The target was an anti-sigma factor antagonist from Gammaproteobacteria. Its site combined an acidic, methionine-containing helical surface with a nearby loop and a strand close to the N-terminus.

Target sequence: MSLEISVIQQSDEALGLKLDGSVDSDTAPELEAMLDDMVHPSVTYLALNMSGVSFISSAGLRVVFKMLKQMKARDGQLMVTEMNPGVEKVFEVVKLMPDLSVFGSSEEMDEYLTSLQKQQNS

The binder was a nanobody (VHH) with this starting sequence: ELQLVESGGGLVQAGGSLTVSCAASGFTSGHYFDHWSRQAPGKERELVATILNDGRTKYADTVKGRFTISRDNAKNTLYLQMNSLKPEDTAMYYCARVVVGIRARRYWGQGTQVTVSG

The two are predicted to dock like this:
């Protein structure tokens, strides 16, 4: 098995996915298709729980860059939680970390999303 | 029983055209997207065309402008029209359906061989 994708949160403004496996040249195109299918125009907050991600290739990084660009164009954010050290190092090397919202836990991310929604609604 | 069955593969001359089909059966109504992927001997599987739940289509750069994916929901059939075929398009072509839910579930067909001779 190479990559499983689960929906962990879905609202008009936010989509959260949990990724389990490897994001490589075989699996990245399907991840991209899933994101293209699910990221409705109203979605401005995209969260990826990467606790189950063992490896990410250049093909996977391109999908992450694409989604980051899309969220920025909508004045939104791409959030990543629970990366292992190896994946985090890859993100650091390619200078992706400064543009991401990175959280150590799902609770920390949920608190952040709640604060953003209050800012948007107030 | 959930099934995807490809058909329409064969031998075709370079520059020619071919349509492959994928019949889906046993799937209930729901949120899904479909794709065609291909695998040549000694190569990794390549996703070449996707049709999303709402009908939007996406293509790999290697086939863009030459291949067209379509779906007939009344017949529960997925199509791939391949034009301007090249020898490098030679591969086993697989259809897939991804049923979206709490956990996405992917179903594959058995594949149909397309051989492009030069």
């Amino acid at each position: 098995m190479s990559l499983e994708i689960s929906v962990i949160q879905q609202s008009d403004e936010a989509l959260g996915l949990k990724l389990d496996g490897s994001v490589d040249s075989d699996t990245a195109p399907e991840l991209e298709a899933m994101l293209d299918d699910m990221v409705h125009p109203s979605v401005t907050y995209l969260a990826l729980n990467m606790s189950g991600v063992s490896f990410i290739s250049s093909a996977g990084l391109r999908v992450v860059f694409k989604m980051l660009k899309q969220m920025k164009a909508r004045d939104g954010q791409l959030m990543v939680t629970e990366m292992n050290p190896g994946v985090e190092k890859v993100f650091e090397v390619v200078k992706l970390m400064p543009d991401l919202s990175v959280f150590g836990s799902s609770e920390e991310m949920d608190e952040y999303l709640t604060s953003l929604q209050k800012q948007q609604n107030s | 029983e959930l099934q995807l069955v490809e058909s329409g593969g064969g031998l075709v001359q370079a520059g020619g055209s071919l349509t492959v089909s994928c019949a889906a059966s046993g799937f209930t109504s729901g949120h899904y997207f479909d794709h065609w992927s291909r695998q040549a001997p000694g190569k990794e599987r390549e996703l070449v065309a996707t049709i999303l739940n709402d009908g939007r289509t996406k293509y790999a750069d290697t086939v863009k402008g030459r291949f067209t994916i379509s779906r007939d929901n009344a017949k529960n059939t997925l199509y791939l029209q391949m034009n301007s075929l090249k020898p490098e398009d030679t591969a086993m072509y697989y259809c897939a359906r991804v049923v979206v839910g709490i956990r996405a579930r992917r179903y594959w067909g058995q594949g149909t061989q397309v051989t492009v001779s030069g």

All structures and effects reported here came from computational prediction, not from measurement. Residues were numbered sequentially along each chain, without an antibody scheme.

In the starting model, the binder's CDR1 and CDR2 loops lay against target helix residues E30, A33, M34, D36 and D37. CDR3 also reached the helix, and its backbone hydrogen-bonded to target strand residues I5 and V7. Each candidate was made by mutating the working design, meaning the best binder up to that point.

## Candidate 1: F33W/V98L

Binder F33 in CDR1 rested on target E30, A33, M34 and D37, while binder V98 in CDR3 touched target E30. Enlarging both was predicted to be deleterious, and the starting design was kept. No reliable binding pose emerged. Crowding against the helix was a possible cause, although neither mutation could be blamed individually.

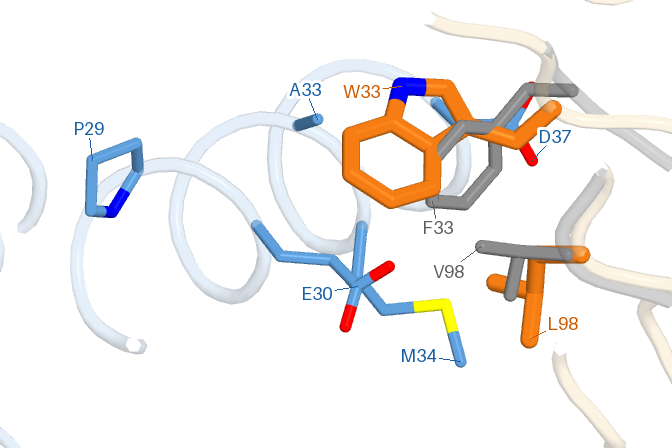
F33W/V98L is overlaid on the earlier pose near target P29, E30, A33, M34 and D37, with old side chains gray, new ones orange and target residues blue. Only one of the repeated predictions is pictured each time, with dashes for its possible hydrogen bonds; the text follows the consensus of the predictions, so the two can differ.

## Candidate 2: L52F

L52F put an aromatic ring in place of a CDR2 leucine that lay against target D36 and D37. The mutation was predicted to be deleterious and was dropped. The binder could not be placed with confidence, perhaps because a broad, rigid ring fitted poorly against the two aspartates.

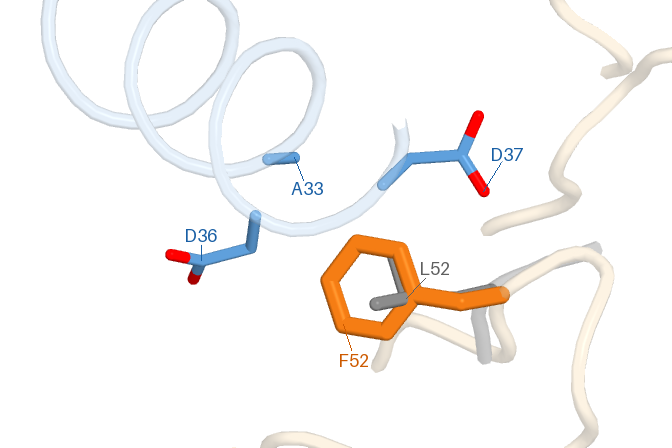
L52F is shown beside target A33, D36 and D37.

## Candidate 3: F33M

A flexible methionine replaced the binder ring that covered target E30, A33, M34 and D37. The predicted effect was deleterious, so F33 stayed. The modelled complex was uncertain, but the result suggested that hydrophobic character alone could not substitute for the flat shape of phenylalanine.

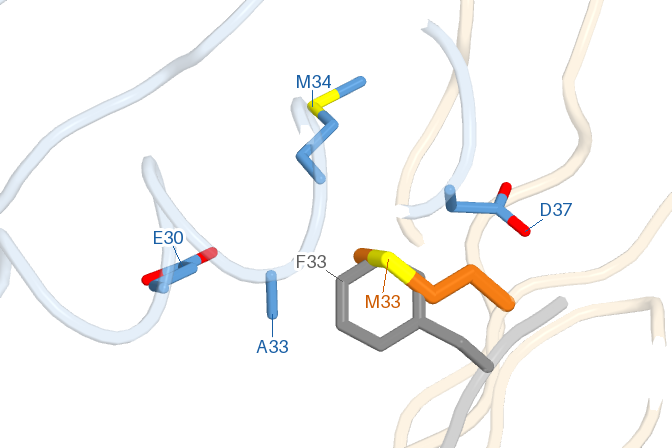
F33M is shown with target E30, A33, M34 and D37.

## Candidate 4: R56K

Binder R56 in CDR2, which hydrogen-bonded to the backbone of target D36, became lysine. This exchange was predicted to be deleterious and was not retained. It gave no dependable pose. Since the positive charge was preserved, the reach or hydrogen-bonding geometry of arginine probably mattered.

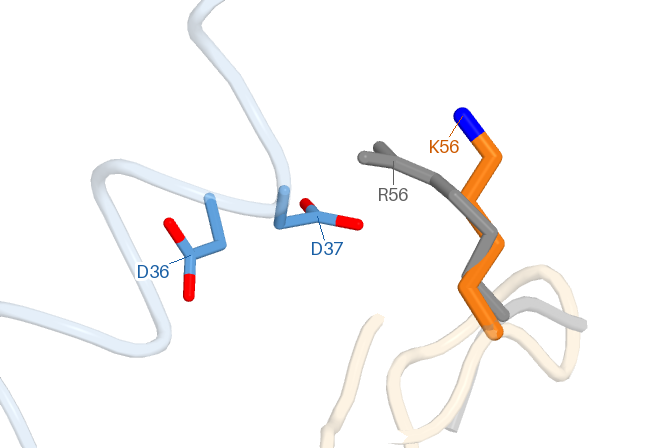
R56K appears next to target D36 and D37.

## Candidate 5: N53R

N53R introduced a long, positive side chain at a CDR2 position that had a backbone hydrogen bond to target D37. It was predicted to be deleterious, and the working design kept asparagine. The binding geometry was unresolved. Arginine may have been too bulky here to profit from the nearby negative charge.

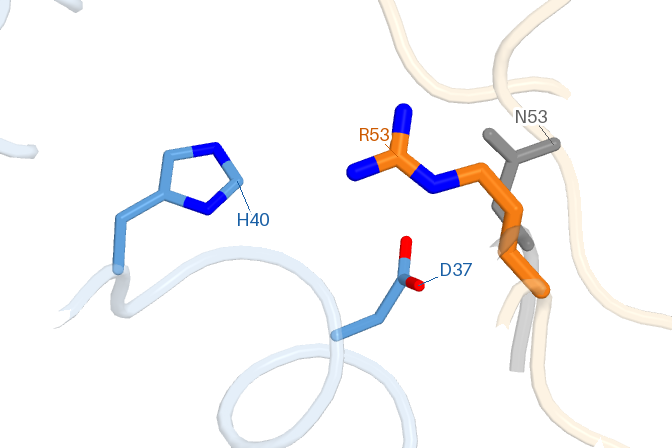
N53R is shown near target D37 and H40.

## Candidate 6: F33Y

F33Y added a hydroxyl to the binder ring lying over target E30, A33, M34 and D37. The addition was predicted to be deleterious and was discarded. With no trustworthy pose, the cause remained open, though the hydroxyl may have lacked room or a hydrogen-bonding partner.

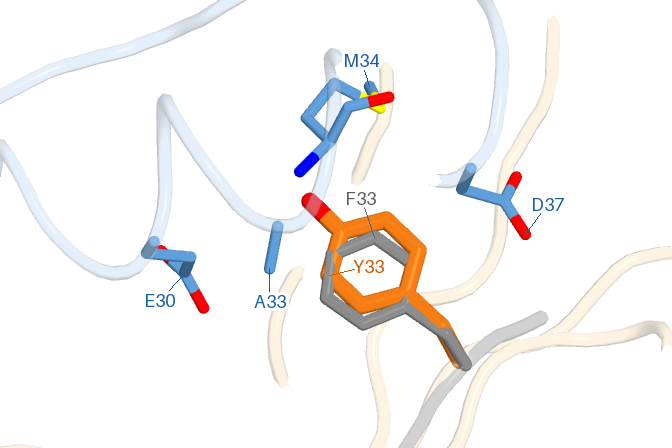
F33Y is overlaid on the earlier pose with target E30, A33, M34 and D37.

## Candidate 7: F33V

The same phenylalanine, spanning the target helix from E30 to D37, was changed to a small, branched valine. A deleterious effect was predicted, leaving the working design unchanged. The binder's placement was uncertain, and valine was probably too short to cover the surface that the ring had occupied.

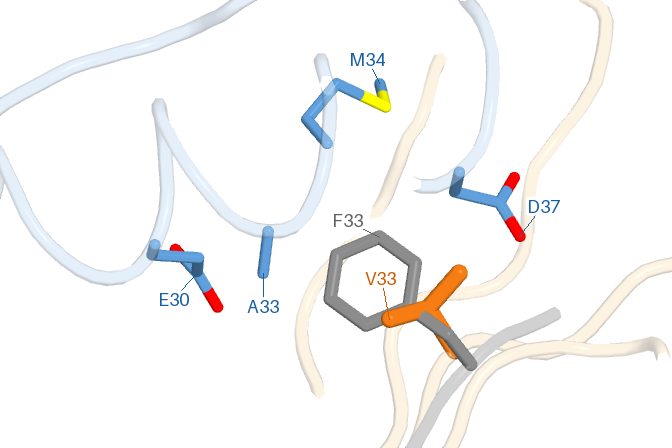
F33V is overlaid on the earlier pose beside target E30, A33, M34 and D37.

## Candidate 8: V98K/R106E

Binder V98 and R106 both touched target E30, and the arginine formed a salt bridge with it. V98K/R106E made the first position positive and the second negative. Together, the mutations were predicted to be deleterious, and neither was kept. No convincing complex was obtained. Repulsion from target E30 or burial of the lysine could have contributed, but the two were not separated.

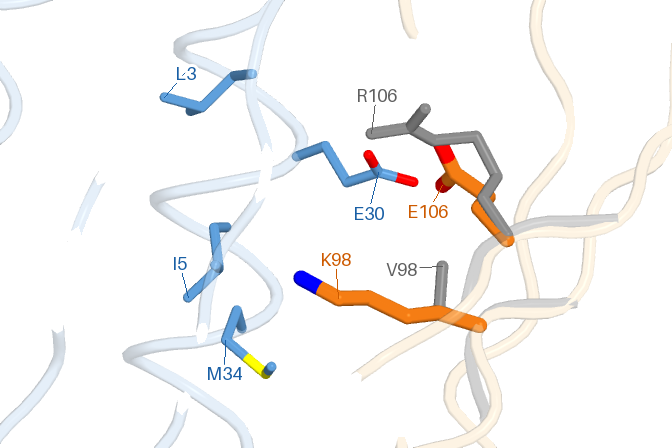
V98K/R106E is overlaid on the earlier pose near target L3, I5, E30 and M34.

## Candidate 9: R106K

R106K shortened the CDR3 side chain that lay along target E30 and paired with its charge. Lysine was predicted to be deleterious, so arginine remained. The pose was unreliable. A plausible reading was that a single amine could not reproduce the contacts of the broad, planar guanidinium group.

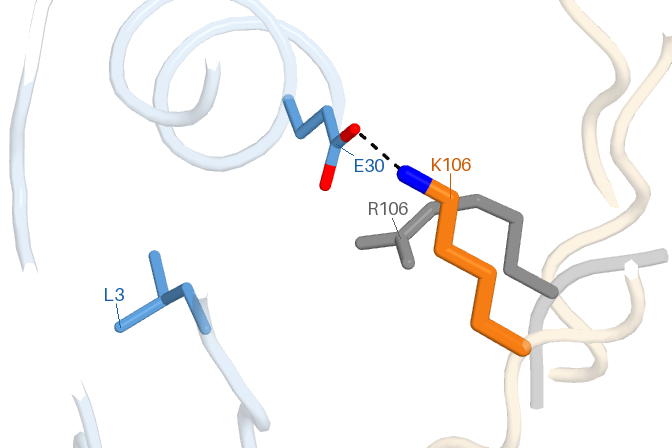
R106K is shown with target L3 and E30.

## Candidate 10: A104V

Binder A104 in CDR3 met target I5 through a hydrogen bond between their backbones. Its mutation to valine was predicted to be strongly beneficial, and this candidate became the working design.

V104 kept the backbone bond and added side-chain packing against target I5 and M34, while binder V100 lost its contact with target M34. The modestly larger side chain probably filled the hydrophobic space between strand and helix more completely. Valine's preference for extended backbone conformations may also have supported the strand pairing.

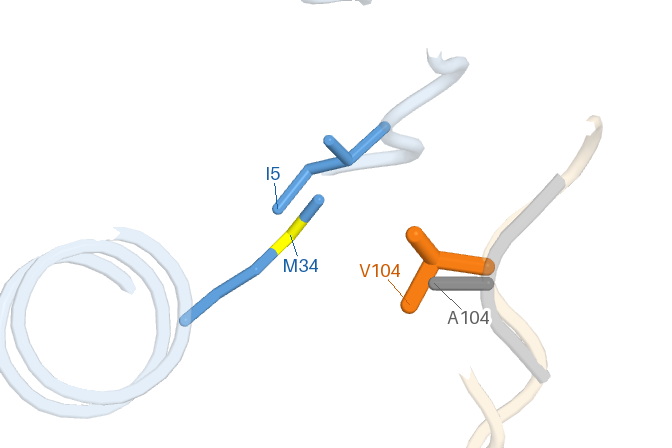
A104V is shown with target I5 and M34.

## Candidate 11: V100I

In the new working design, binder V100 in CDR3 touched target M38. Lengthening it to isoleucine was predicted to be beneficial, and the mutation was carried forward with A104V. I100 reached both target M34 and M38, restoring the contact that this position had lost. The extra carbon likely improved packing against the flexible, nonpolar methionines.

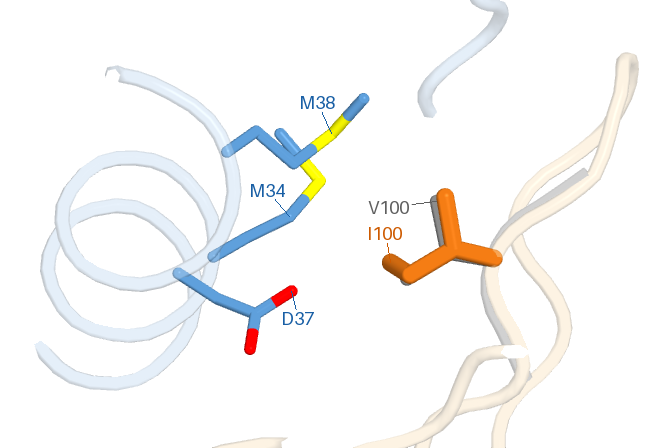
V100I appears beside target M34, D37 and M38.

## Candidate 12: H31R

Arginine replaced binder H31, a CDR1 residue hydrogen-bonded to target D37. The change was predicted to be strongly deleterious and was rejected. No pose could be assigned with confidence. The compact histidine may have met the aspartate at a distance that the longer arginine could not easily match.

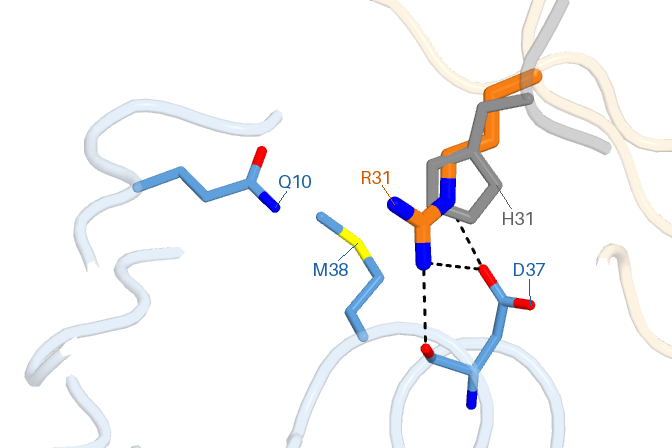
H31R is shown near target Q10, D37 and M38.

## Candidate 13: V98I/V104A

V98I enlarged a binder residue touching target E30, and V104A reverted the valine that contacted target I5 and M34. The pair was predicted to be strongly deleterious, so both valines stayed.

I98 still touched target E30, and A104 retained the backbone bond and contact with target I5 and M34. Binder R103 also gained a salt bridge to target E4. These contacts did not explain the decline. The earlier gain from A104V pointed to the reversion as a likely contributor, while the effect of V98I alone was unknown.

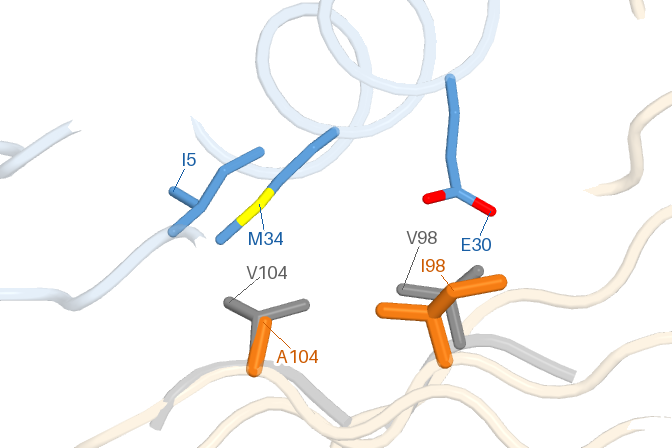
V98I/V104A is shown with target I5, E30 and M34.

## Candidate 14: R106K

R106K was tested again in the updated working design, where the arginine hydrogen-bonded to the backbone of target L3 besides its packing and salt bridge with target E30. Here lysine was predicted to be strongly deleterious and was set aside. The model gave no reliable arrangement. Lysine was probably less able to connect the target's helix and strand at once.

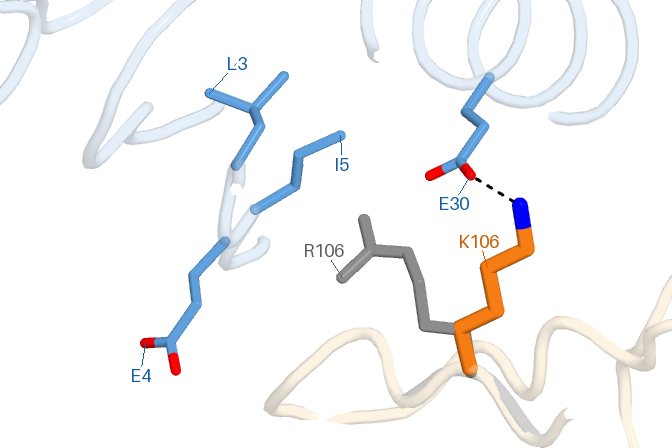
R106K appears with target L3, E4, I5 and E30.

## Candidate 15: I102D/V104A

I102D placed an acid at the CDR3 position whose backbone paired with target V7, while V104A trimmed the side chain against target I5 and M34. This combination was predicted to be deleterious and was not adopted. Both backbone bonds persisted, but A104 packed only against target M34. Lost packing with target I5 was a plausible cause, although the aspartate's share was not isolated.

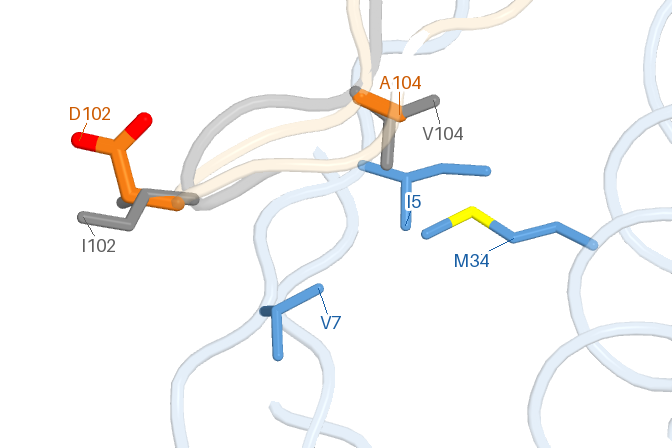
I102D/V104A is shown beside target I5, V7 and M34.

## Candidate 16: L52Y/V104A

Binder L52, which lay against target D36 and D37, became tyrosine, and binder V104, against target I5 and M34, became alanine. A strongly deleterious effect was predicted, and the working design stood. The pose was too uncertain to interpret. The result was consistent with the separate comparisons favoring leucine over an aromatic ring at position 52 and valine over alanine at 104.

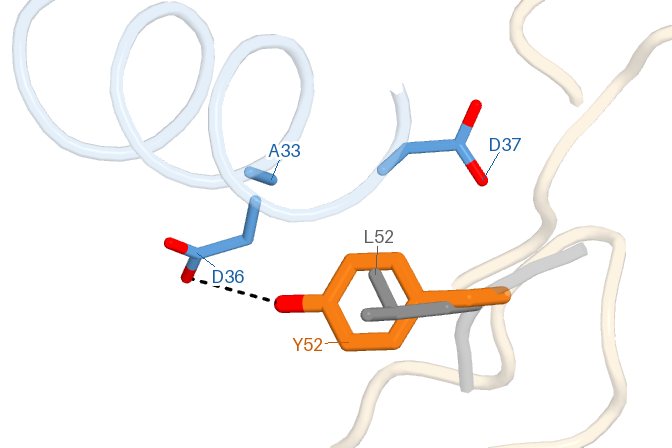
L52Y is shown with target A33, D36 and D37.

## Candidate 17: K58N

K58N removed a CDR2 charge that formed a salt bridge with target D36 but also sat near the positive target K66. The mutation was predicted to be neutral, and lysine was retained. N58 only grazed target D36. Losing an attraction and relieving a repulsion may have roughly cancelled.

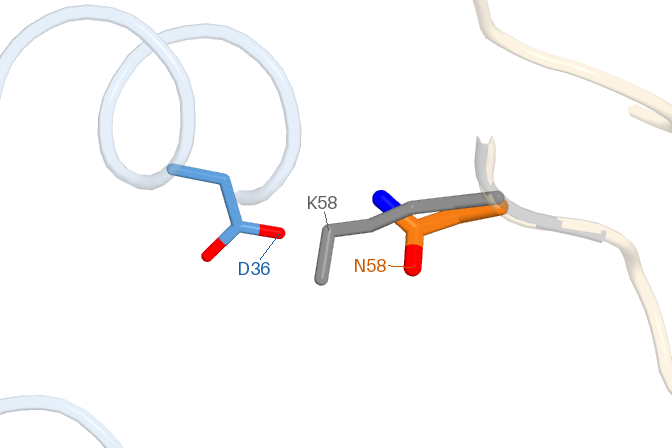
K58N appears next to target D36.

## Candidate 18: R56Y/V104F

Aromatic residues replaced binder R56, which bonded to the backbone of target D36, and binder V104, which nestled against target I5 and M34. The double mutation was predicted to be strongly deleterious and was discarded. No credible pose resulted. Tyrosine may have lost the hydrogen bond, or phenylalanine may have overfilled the space that suited valine.

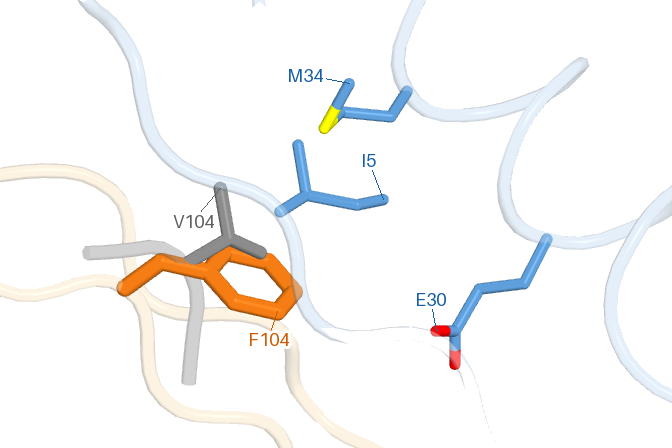
V104F is overlaid on the earlier pose near target I5, E30 and M34.

## Candidate 19: N53S/I102D

N53S shortened the CDR2 residue with a backbone hydrogen bond to target D37, and I102D added a charge where CDR3 paired with target V7. The two together were predicted to be beneficial and entered the working design.

Both backbone bonds remained, and S53 made an additional hydrogen bond to target D37. The small hydroxyl may have suited that carboxylate, while aspartate may have been easier to solvate than an isoleucine that did no packing against the target. Neither mutation was tested alone, so the gain belonged to the pair.

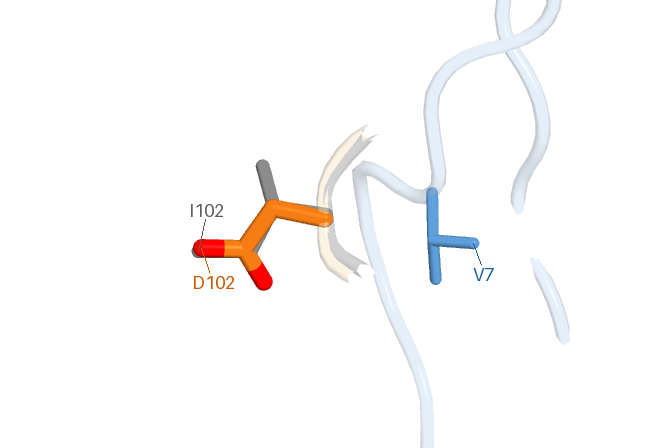
I102D is shown beside target V7.

## The resulting design and the target's preferences

Candidate 19 was the best design overall. It carried N53S/V100I/I102D/A104V and was predicted to be far better than the start.

Final sequence: ELQLVESGGGLVQAGGSLTVSCAASGFTSGHYFDHWSRQAPGKERELVATILSDGRTKYADTVKGRFTISRDNAKNTLYLQMNSLKPEDTAMYYCARVVIGDRVRRYWGQGTQVTVSG

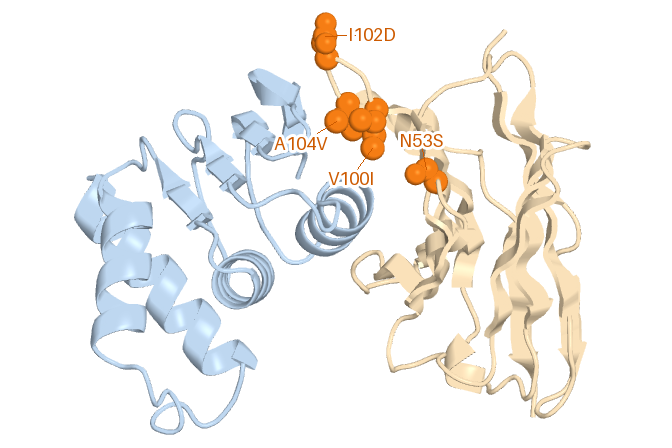
The whole complex is shown with the target pale blue, the binder pale orange and the side chains of N53S/V100I/I102D/A104V as orange spheres.

The predictions favored a CDR3 whose backbone paired with target I5 and V7 and whose medium-sized, branched hydrophobic side chains filled the adjacent space. The clearest support was for binder V104 against target I5 and M34, followed by binder I100 against target M34 and M38. Binder position 102 interacted through its backbone and accepted aspartate alongside N53S.

On the helix, the favored binder residues were phenylalanine at 33, leucine at 52, and polar groups of suitable reach: H31 and S53 toward target D37, R56 toward the backbone of target D36, and R106 toward target E30 and L3. Binder V98 also touched target E30 but was never varied alone, and position 58 accepted lysine or asparagine. The contacts of binder H35, E44 and L47 went untested.

The predictions disfavored the tested replacements for binder F33, aromatic rings at 52, alanine at 104, lysine at 56 or 106, and arginine at 31 or 53. Phenylalanine at 104 was suspect but was seen only in a pair. Although the site was acidic, side-chain fit and hydrogen-bond geometry appeared to count for more than added positive charge.